Minibinder design against a B12-binding domain-containing protein

The starting design was a helical minibinder of 69 residues that lay with its first and third helices against the target, a B12-binding domain-containing protein from the Terrabacteria group. All structures and changes in binding described here were computed, not measured.

Target sequence: MTVIGAAIESDAHTVGIDAIFNAKGFAGHYGLERFPAFRTLNLGAQVSCEALLRRAAAEQAEAILVSQVVTQKNVHIHNLTKLIELAEAEDVRDRYLFIVGGPRISHAFAKELGYDAGFGPGSTASTVASYLAQELIARKGSVS

Starting design: SEERREEMIELLAVLFELAEENIRKKDKKATKEEKKKRRELYEKMMKNVGLINDEEINAMAKELQKLIQ

Backbone model:
Amino acid sequence: MTVIGAAIESDAHTVGIDAIFNAKGFAGHYGLERFPAFRTLNLGAQVSCEALLRRAAAEQAEAILVSQVVTQKNVHIHNLTKLIELAEAEDVRDRYLFIVGGPRISHAFAKELGYDAGFGPGSTASTVASYLAQELIARKGSVS
Amino acid sequence: SEERREEMIELLAVLFELAEENIRKKDKKATKEEKKKRRELYEKMMKNVGLINDEEINAMAKELQKLIQ
Repeated sequence: MTVIGAAIESDAHTVGIDAIFNAKGFAGHYGLERFPAFRTLNLGAQVSCEALLRRAAAEQAEAILVSQVVTQKNVHIHNLTKLIELAEAEDVRDRYLFIVGGPRISHAFAKELGYDAGFGPGSTASTVASYLAQELIARKGSVS
Repeated sequence: SEERREEMIELLAVLFELAEENIRKKDKKATKEEKKKRRELYEKMMKNVGLINDEEINAMAKELQKLIQ
């Protein structure tokens, strides 16, 4: 199961996305890399929405994890909206789980922007891993 | 499709590992009755994992989430 992650566009903050992916983890919660079920691809920061979608297609990803820390002038809304609108325009929105994390992110906010889920303060790599596993099980079970 | 089922079982293993970690953390703070109840539920799930169908995999995933919180 391939999971691809990035901090998109002008956002240069890698700490959040690294904490979710890195096998050593953060704050006692080991990252997604520790699970054999997940093949993780951490693209780092300042990744354009276009590059993220190209790489997700090339790697046959099933989930895209986006980090947004900077919220000045609502830049996070602009960047997150751009990614979803681009995925819809390319007719690939339903190909992936789209999830977003960051200090100003909530689940309700993410859903309003067209994402499948959002993870804010207090979320850990374990929170993300449990969501991914449950949601991918549900999707795979419904395709029969 | 056997591949799809294998993927679902691999994903279920993620949830089992997370639940086991949470049980260990909560056992440090829990009463004897709470520890016993959590362990019995976890063991029941582990015993059945190899024998379940796709609908039961989904149901088990939901039960494991209760143990993960």

On binder helix 1, Leu11, Val14, Leu15 and Leu18 covered a largely nonpolar surface formed by target Met1, Phe35, Phe38 and the helical stretch from Ser126 to Lys140. Salt bridges flanked this row, from binder Glu7 to target Lys140 and from binder Glu17 and Glu21 to target Arg34. Helix 3 met target Ser130, Gln134 and Ile137. Each candidate was made by editing the parent, meaning the best design up to that point.

Candidate 1 was E17Q+N58I. Binder Glu17 had rested against target Phe35 while pairing with Arg34, and Asn58, on helix 3, had only grazed target Ile137, Ala138 and Gly141. The candidate ranked better and became the parent. Gln17 stayed against Phe35 without the salt bridge, Ile58 settled onto Gly141, and binder Gln65 lost its packing with target Gln134 but kept the hydrogen bond. Glycine leaves backbone exposed that a nonpolar side chain can cover, which may explain the gain, though the two edits were not separated.

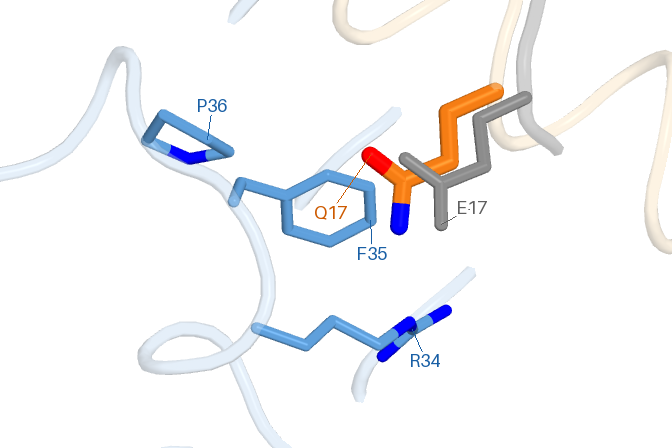
E17Q beside target Arg34, Phe35 and Pro36, with the old side chain in gray, the new one in orange and target residues in blue. The close-ups each come from a single predicted structure, whose polar contacts are dashed; a bond that most other predictions lack is treated as absent in the text.

Candidate 2 combined M8L+A61N+I68M. In the parent, Met8 on helix 1 lay against target Lys140 and Gly141, Ala61 on helix 3 met target Ile137, and the loop residue Ile68 brushed target Ser130. By the model, this design was far less likely to bind, and it was dropped. Leu8 touched Ile137 and Lys140, Asn61 met Gln134 and Ile137, and Met68 remained peripheral. Binder Leu11 lost target Ala133, and binder Gln65 lost its hydrogen bond to Ser130. A larger, polar residue at position 61 may have disturbed how both helices sat.

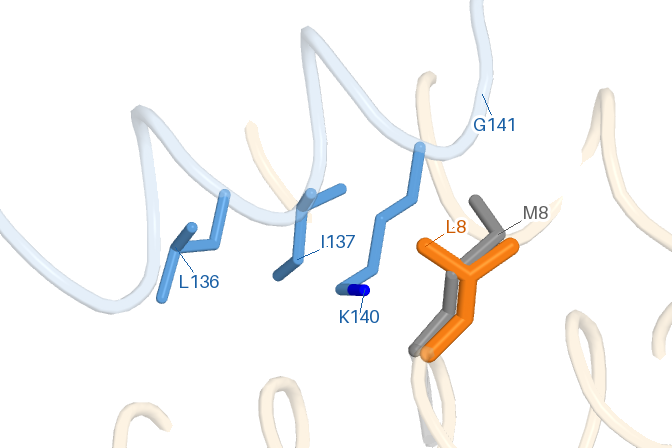
M8L with target Leu136, Ile137, Lys140 and Gly141.

Candidate 3 carried K25S+D54A+Q65M. Lys25 on binder helix 1 had skimmed target His29. On helix 3, Asp54 had no lasting partner, while Gln65 was hydrogen-bonded to target Ser130 and Gln134. The set ranked better, and all three edits were kept. Met65 lay against the same two residues, Ala54 lightly touched target Gly141, and Ser25 had no regular contact. Covering this surface with methionine may have been worth more than hydrogen bonds for which water competes, although the other edits could have contributed.

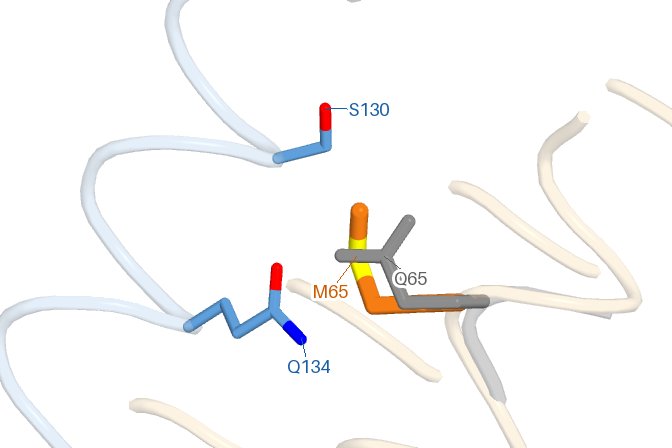
Q65M next to target Ser130 and Gln134.

Candidate 4 was the single edit K29E, a charge reversal on binder helix 2, where Lys29 had made no sustained contact with the target. The model rated it more likely to bind, so it became the parent. Glu29 did not engage the target either, and the contacts did not explain the gain.

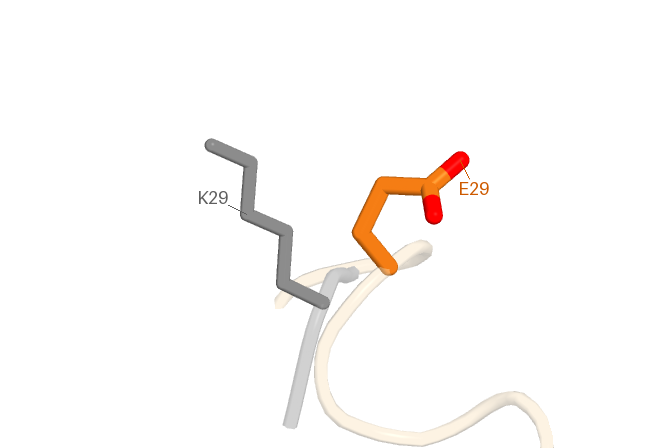
K29E, with no target residue near enough to be drawn.

Candidate 5, Q17V, replaced the helix 1 glutamine that leaned on target Phe35. It ranked about level with the parent and was not kept. Val17 also touched Phe35, and binder Ile68 came to rest on target Ser130. The position seemed to accept a small nonpolar side chain as readily as a neutral polar one.

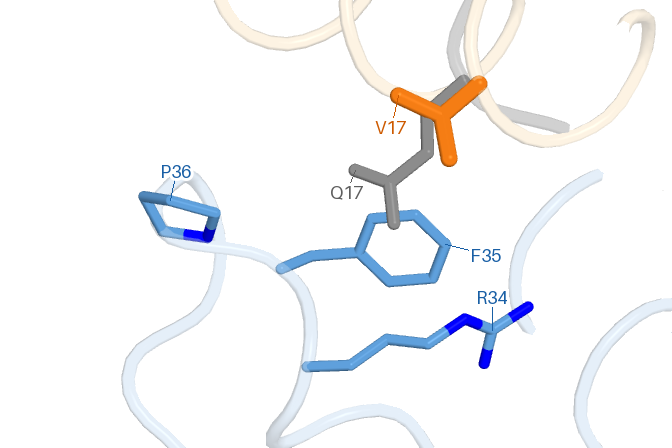
Q17V beside target Arg34, Phe35 and Pro36.

Candidate 6 made the edits T31A+R39D+Y42K on binder helix 2, where none of the old residues had a stable target contact. Its predicted likelihood of binding was essentially unchanged, and the parent stayed. The new residues were equally uninvolved, consistent with a helix lying outside the interface.

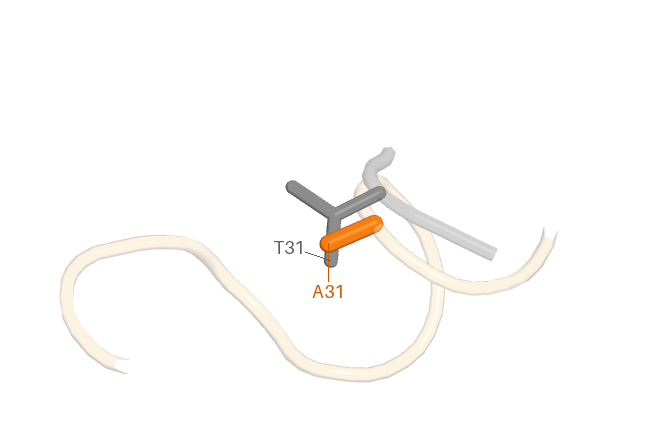
T31A, with no target residue within drawing distance.

Candidate 7 was E10D+L12W+E21Q+A54V. On binder helix 1, Glu10 had grazed target Ala37, Leu12 had sat against Ile137, and Glu21 had formed the remaining salt bridge to Arg34. Binder Ala54 had just reached target Gly141. The candidate ranked far worse and was discarded. The model could not place it reliably on the target, so its contacts were unknown. Tryptophan may have been too bulky beside Ile137, and glutamine could not supply the charge that paired with Arg34, but neither effect was isolated.

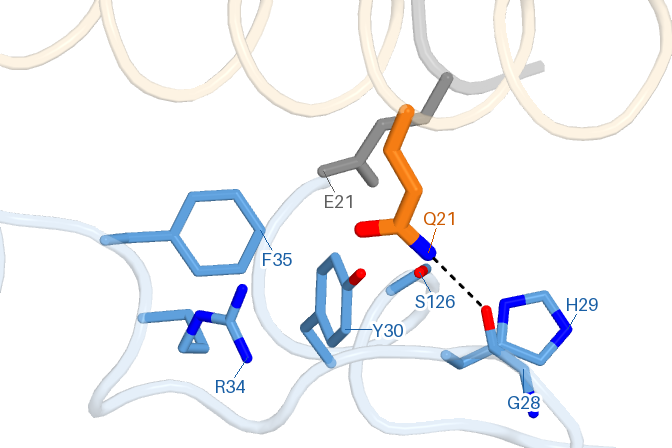
E21Q near target His29, Tyr30, Arg34, Phe35 and Ser126.

Candidate 8 combined R4Q+L11Y+I58A. Arg4, early in binder helix 1, had lain along target Lys140 and Val143. Binder Leu11 had nestled among target Met1, Phe38, Ala133, Leu136, Ile137 and Lys140, and binder Ile58 had covered Gly141. The result was much less likely to bind, by the model, and the parent was retained. Tyr11 formed a hydrogen bond to target Glu62 but lost Phe38, and binder Glu7 came away from Met1. Gln4 and Ala58 made only faint contact, with Val143 and Ile137 respectively. The pocket probably suited leucine better than a long ring with a polar tip, though shortening the other two side chains may also have cost packing.

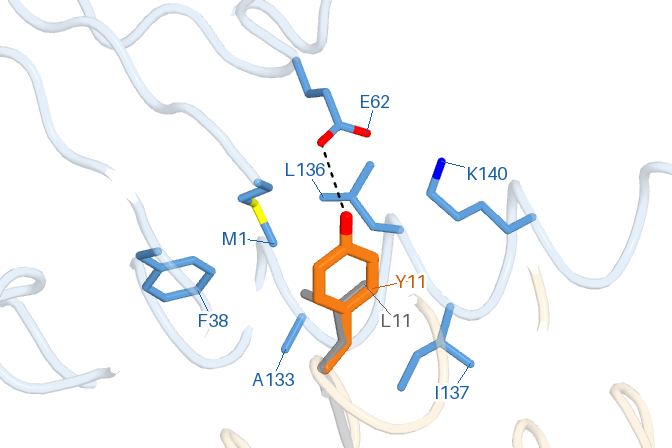
L11Y among target Met1, Phe38, Glu62, Ala133, Leu136, Ile137 and Lys140.

Candidate 9 carried M8K+L12M+E21W+M65K. The parent's Met8 had touched target Ile137, Lys140 and Gly141, its Leu12 had met Ile137, its Glu21 had paired with Arg34, and its Met65 had covered Ser130 and Gln134. This set ranked far below the parent and was dropped. No trustworthy bound arrangement emerged. Plausible causes were the charges replacing two nonpolar side chains, one of them beside the positive target Lys140, and the removal of the acidic partner for Arg34.

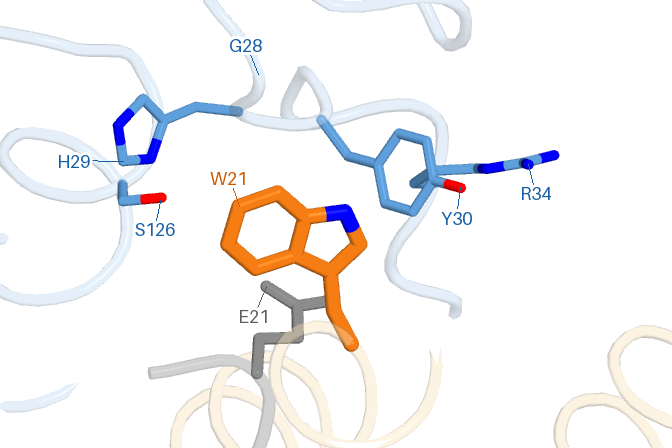
E21W near target Gly28, His29, Tyr30, Arg34 and Ser126.

Candidate 10, E34D, shortened a glutamate on binder helix 2 that had no persistent target contact. The ranking hardly moved, and the edit was not carried forward. Asp34 kept the charge and likewise stayed out of the interface, which presumably left the target facing the same surface.

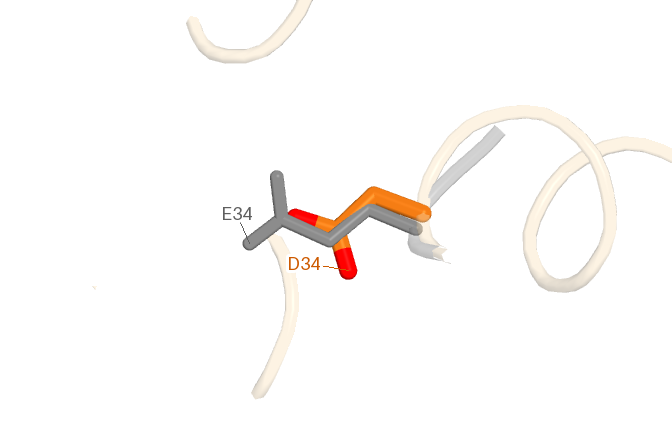
The binder edit E34D, with no target residue close enough to show.

Candidate 11 was M65K alone, replacing the helix 3 methionine that lay across target Ser130 and Gln134. The model judged it less likely to bind, and Met65 stayed. Lys65 made only glancing contact with Gln134, although that target residue gained packing from binder Leu15 and a hydrogen bond from the backbone of binder Ala61. Lysine is long and flexible like methionine, but its charged tip favors water, which probably kept it from lying flat on this patch.

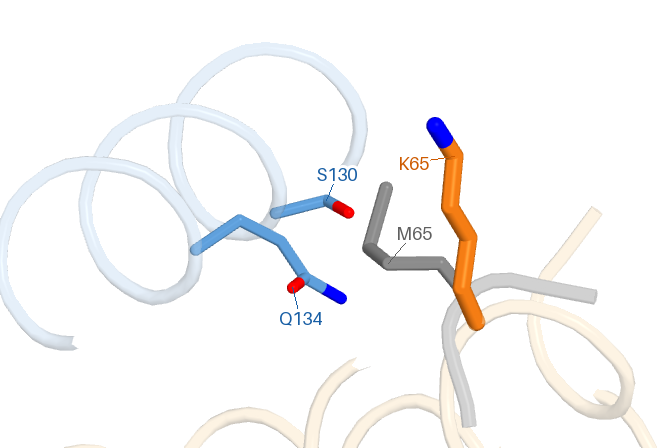
M65K next to target Ser130 and Gln134.

Candidate 12 was E3K+T31A+R39D+N53T. Binder Glu3 was on helix 1, Thr31 and Arg39 on helix 2, and Asn53 in a loop, all without a regular partner on the target. It ranked better and became the parent. None of the new residues engaged the target, so the contacts offered no explanation. T31A and R39D had made no net difference alongside Y42K, which hinted at a role for E3K or N53T without establishing one.

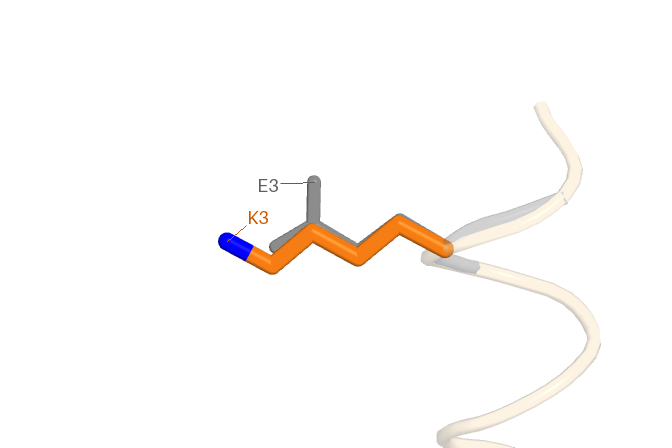
E3K, with no target residue near enough to appear.

Candidate 13 combined M8N+Q17K+A54Y. Binder Met8 had spanned target Ile137, Lys140 and Gly141, Gln17 had rested on target Phe35, and Ala54 had brushed Gly141. It ranked worse and was set aside. Asn8 kept only Ile137, while Lys17 still met Phe35. Tyr54 lay against Ile137 and Gly141 and hydrogen-bonded to the backbone of target Ala138, and binder Ile57 and Ile58 also reached Ile137. Binder Glu7 moved away from the like-charged target Glu62, but both it and Leu11 lost their packing against Lys140. The added contacts on helix 3 apparently did not make up for a looser helix 1.

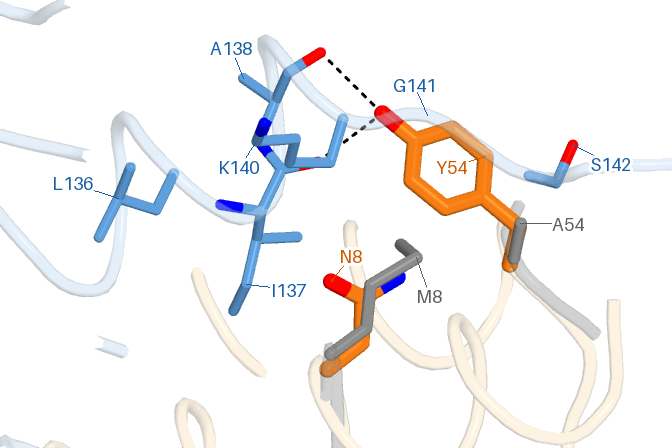
M8N and A54Y with target Leu136, Ile137, Ala138, Lys140, Gly141 and Ser142.

Candidate 14 carried E7Y+L15H+L18T+M65N. Binder Glu7 had touched target Met1 and formed a salt bridge with Lys140, close to Glu62. Binder Leu15 had covered target Ser130 and Ala133, Leu18 had met target Phe35, Ser126, Ala129 and Ser130, and Met65 had lain on target Ser130 and Gln134. Binding was far less likely, by the model, and the parent stood. The binder's position on the target could not be predicted with confidence. Making the side chains around Ser130 polar, while also removing a salt bridge, probably took away too much of the interface.

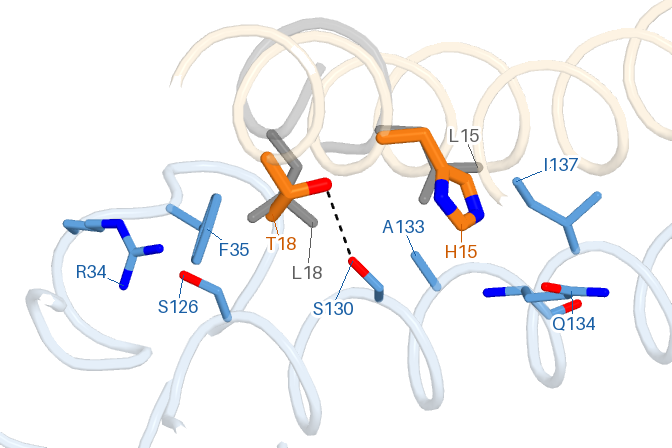
L18T and L15H with target Phe35, Ser126, Ser130, Ala133 and their neighbors.

Candidate 15, L15F+Q17E+L18Q, changed the same two helix 1 leucines, which lay around target Ser130, and restored the starting glutamate beside target Phe35. It ranked far worse and was not kept. Phe15 held the old contacts and extended to target Gln134 and Ile137, while Glu17 touched Phe35 without regaining its salt bridge. Gln18 hydrogen-bonded to Ser130 and the backbone of target Ser126, but retained packing only with Phe35. On helix 3, Ala61 lost Ile137 and Met65 lost Ser130. The phenyl ring may have crowded helix 3 aside, and the hydrogen bonds may have been a poor exchange for leucine's nonpolar cover.

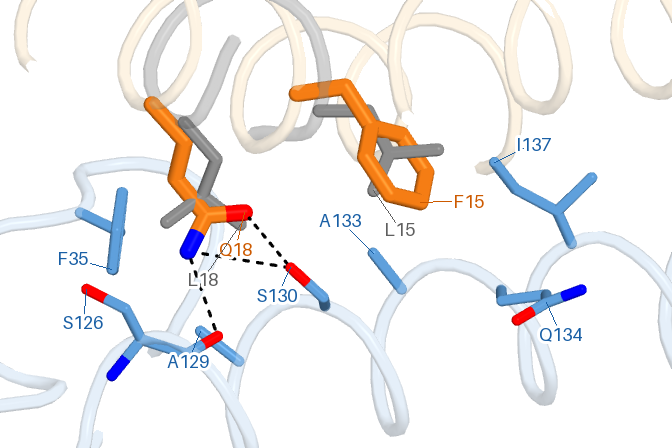
L18Q and L15F with target Phe35, Ser126, Ala129, Ser130, Ala133, Gln134 and Ile137.

Candidate 16 was M8L+D39Y+I58Q. The parent's Met8 had contacted target Ile137, Lys140 and Gly141, its Ile58 had sat on Gly141, and its Asp39 had been outside the interface. The model found the candidate less likely to bind, and it was dropped. Leu8 kept methionine's partners and Tyr39 gained none. Gln58 lay against Ile137 and Gly141 and hydrogen-bonded to the target backbone at Ile137 and Ala138. Binder Ala54 and Arg4 closed on Gly141, the arginine with a hydrogen bond to its backbone, but Arg4 and Glu7 lost their packing against Lys140. As in candidate 13, Glu7 also drew away from target Glu62, and a looser fit around Lys140 may have outweighed the gains.

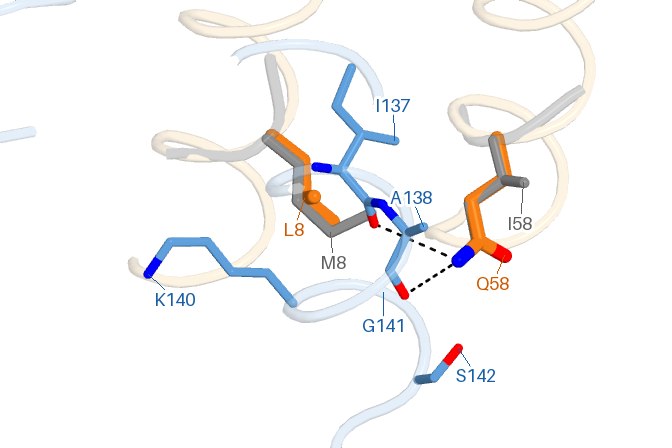
M8L and I58Q with target Ile137, Ala138, Lys140, Gly141 and Ser142.

The best design overall was candidate 12, which differed from the start by E3K+E17Q+K25S+K29E+T31A+R39D+N53T+D54A+N58I+Q65M. It ranked far better than the starting design, and its interface was predicted with confidence.

Final design: SEKRREEMIELLAVLFQLAEENIRSKDKEAAKEEKKKRDELYEKMMKNVGLITAEEIIAMAKELMKLIQ

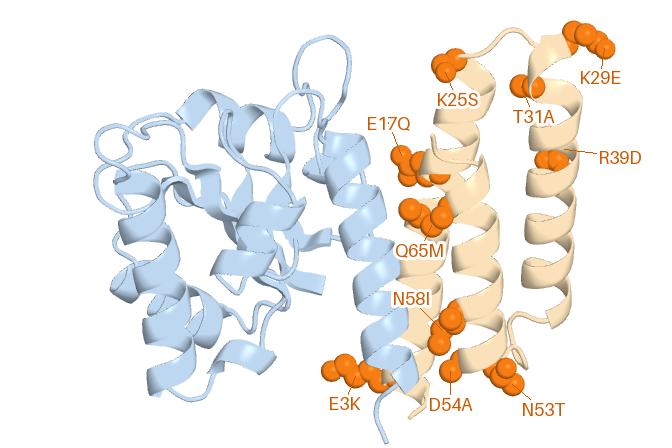
The whole final complex, with the target in pale blue, the binder in pale orange and side chains that differ from the start as orange spheres.

The predictions favored a binder that laid an aliphatic row on helix 1 across target Phe35, Phe38 and the helix from Ser126 to Gly141. Binder Leu11 filled the central pocket, with Met8, Leu12, Val14, Leu15 and Leu18 alongside. Acidic residues at binder positions 7 and 21 paired with target Lys140 and Arg34, and binder Arg4 added packing and a backbone hydrogen bond at Lys140, whereas position 17 accepted glutamine or valine. On helix 3, the favored side chains were nonpolar: Ile58 over target Gly141, a small Ala61 against target Ile137, and Met65 across target Ser130 and Gln134. Some gains also came from outside the interface, for reasons the contacts did not reveal.

The predictions disfavored lysine at binder position 65, the only loss traced to a single edit. With less certainty, because the edits came in groups, they argued against aromatic or polar replacements for the helix 1 interface leucines, replacing Met8 or Glu21, and accepting new hydrogen bonds at the expense of packing around target Ser130 and Lys140.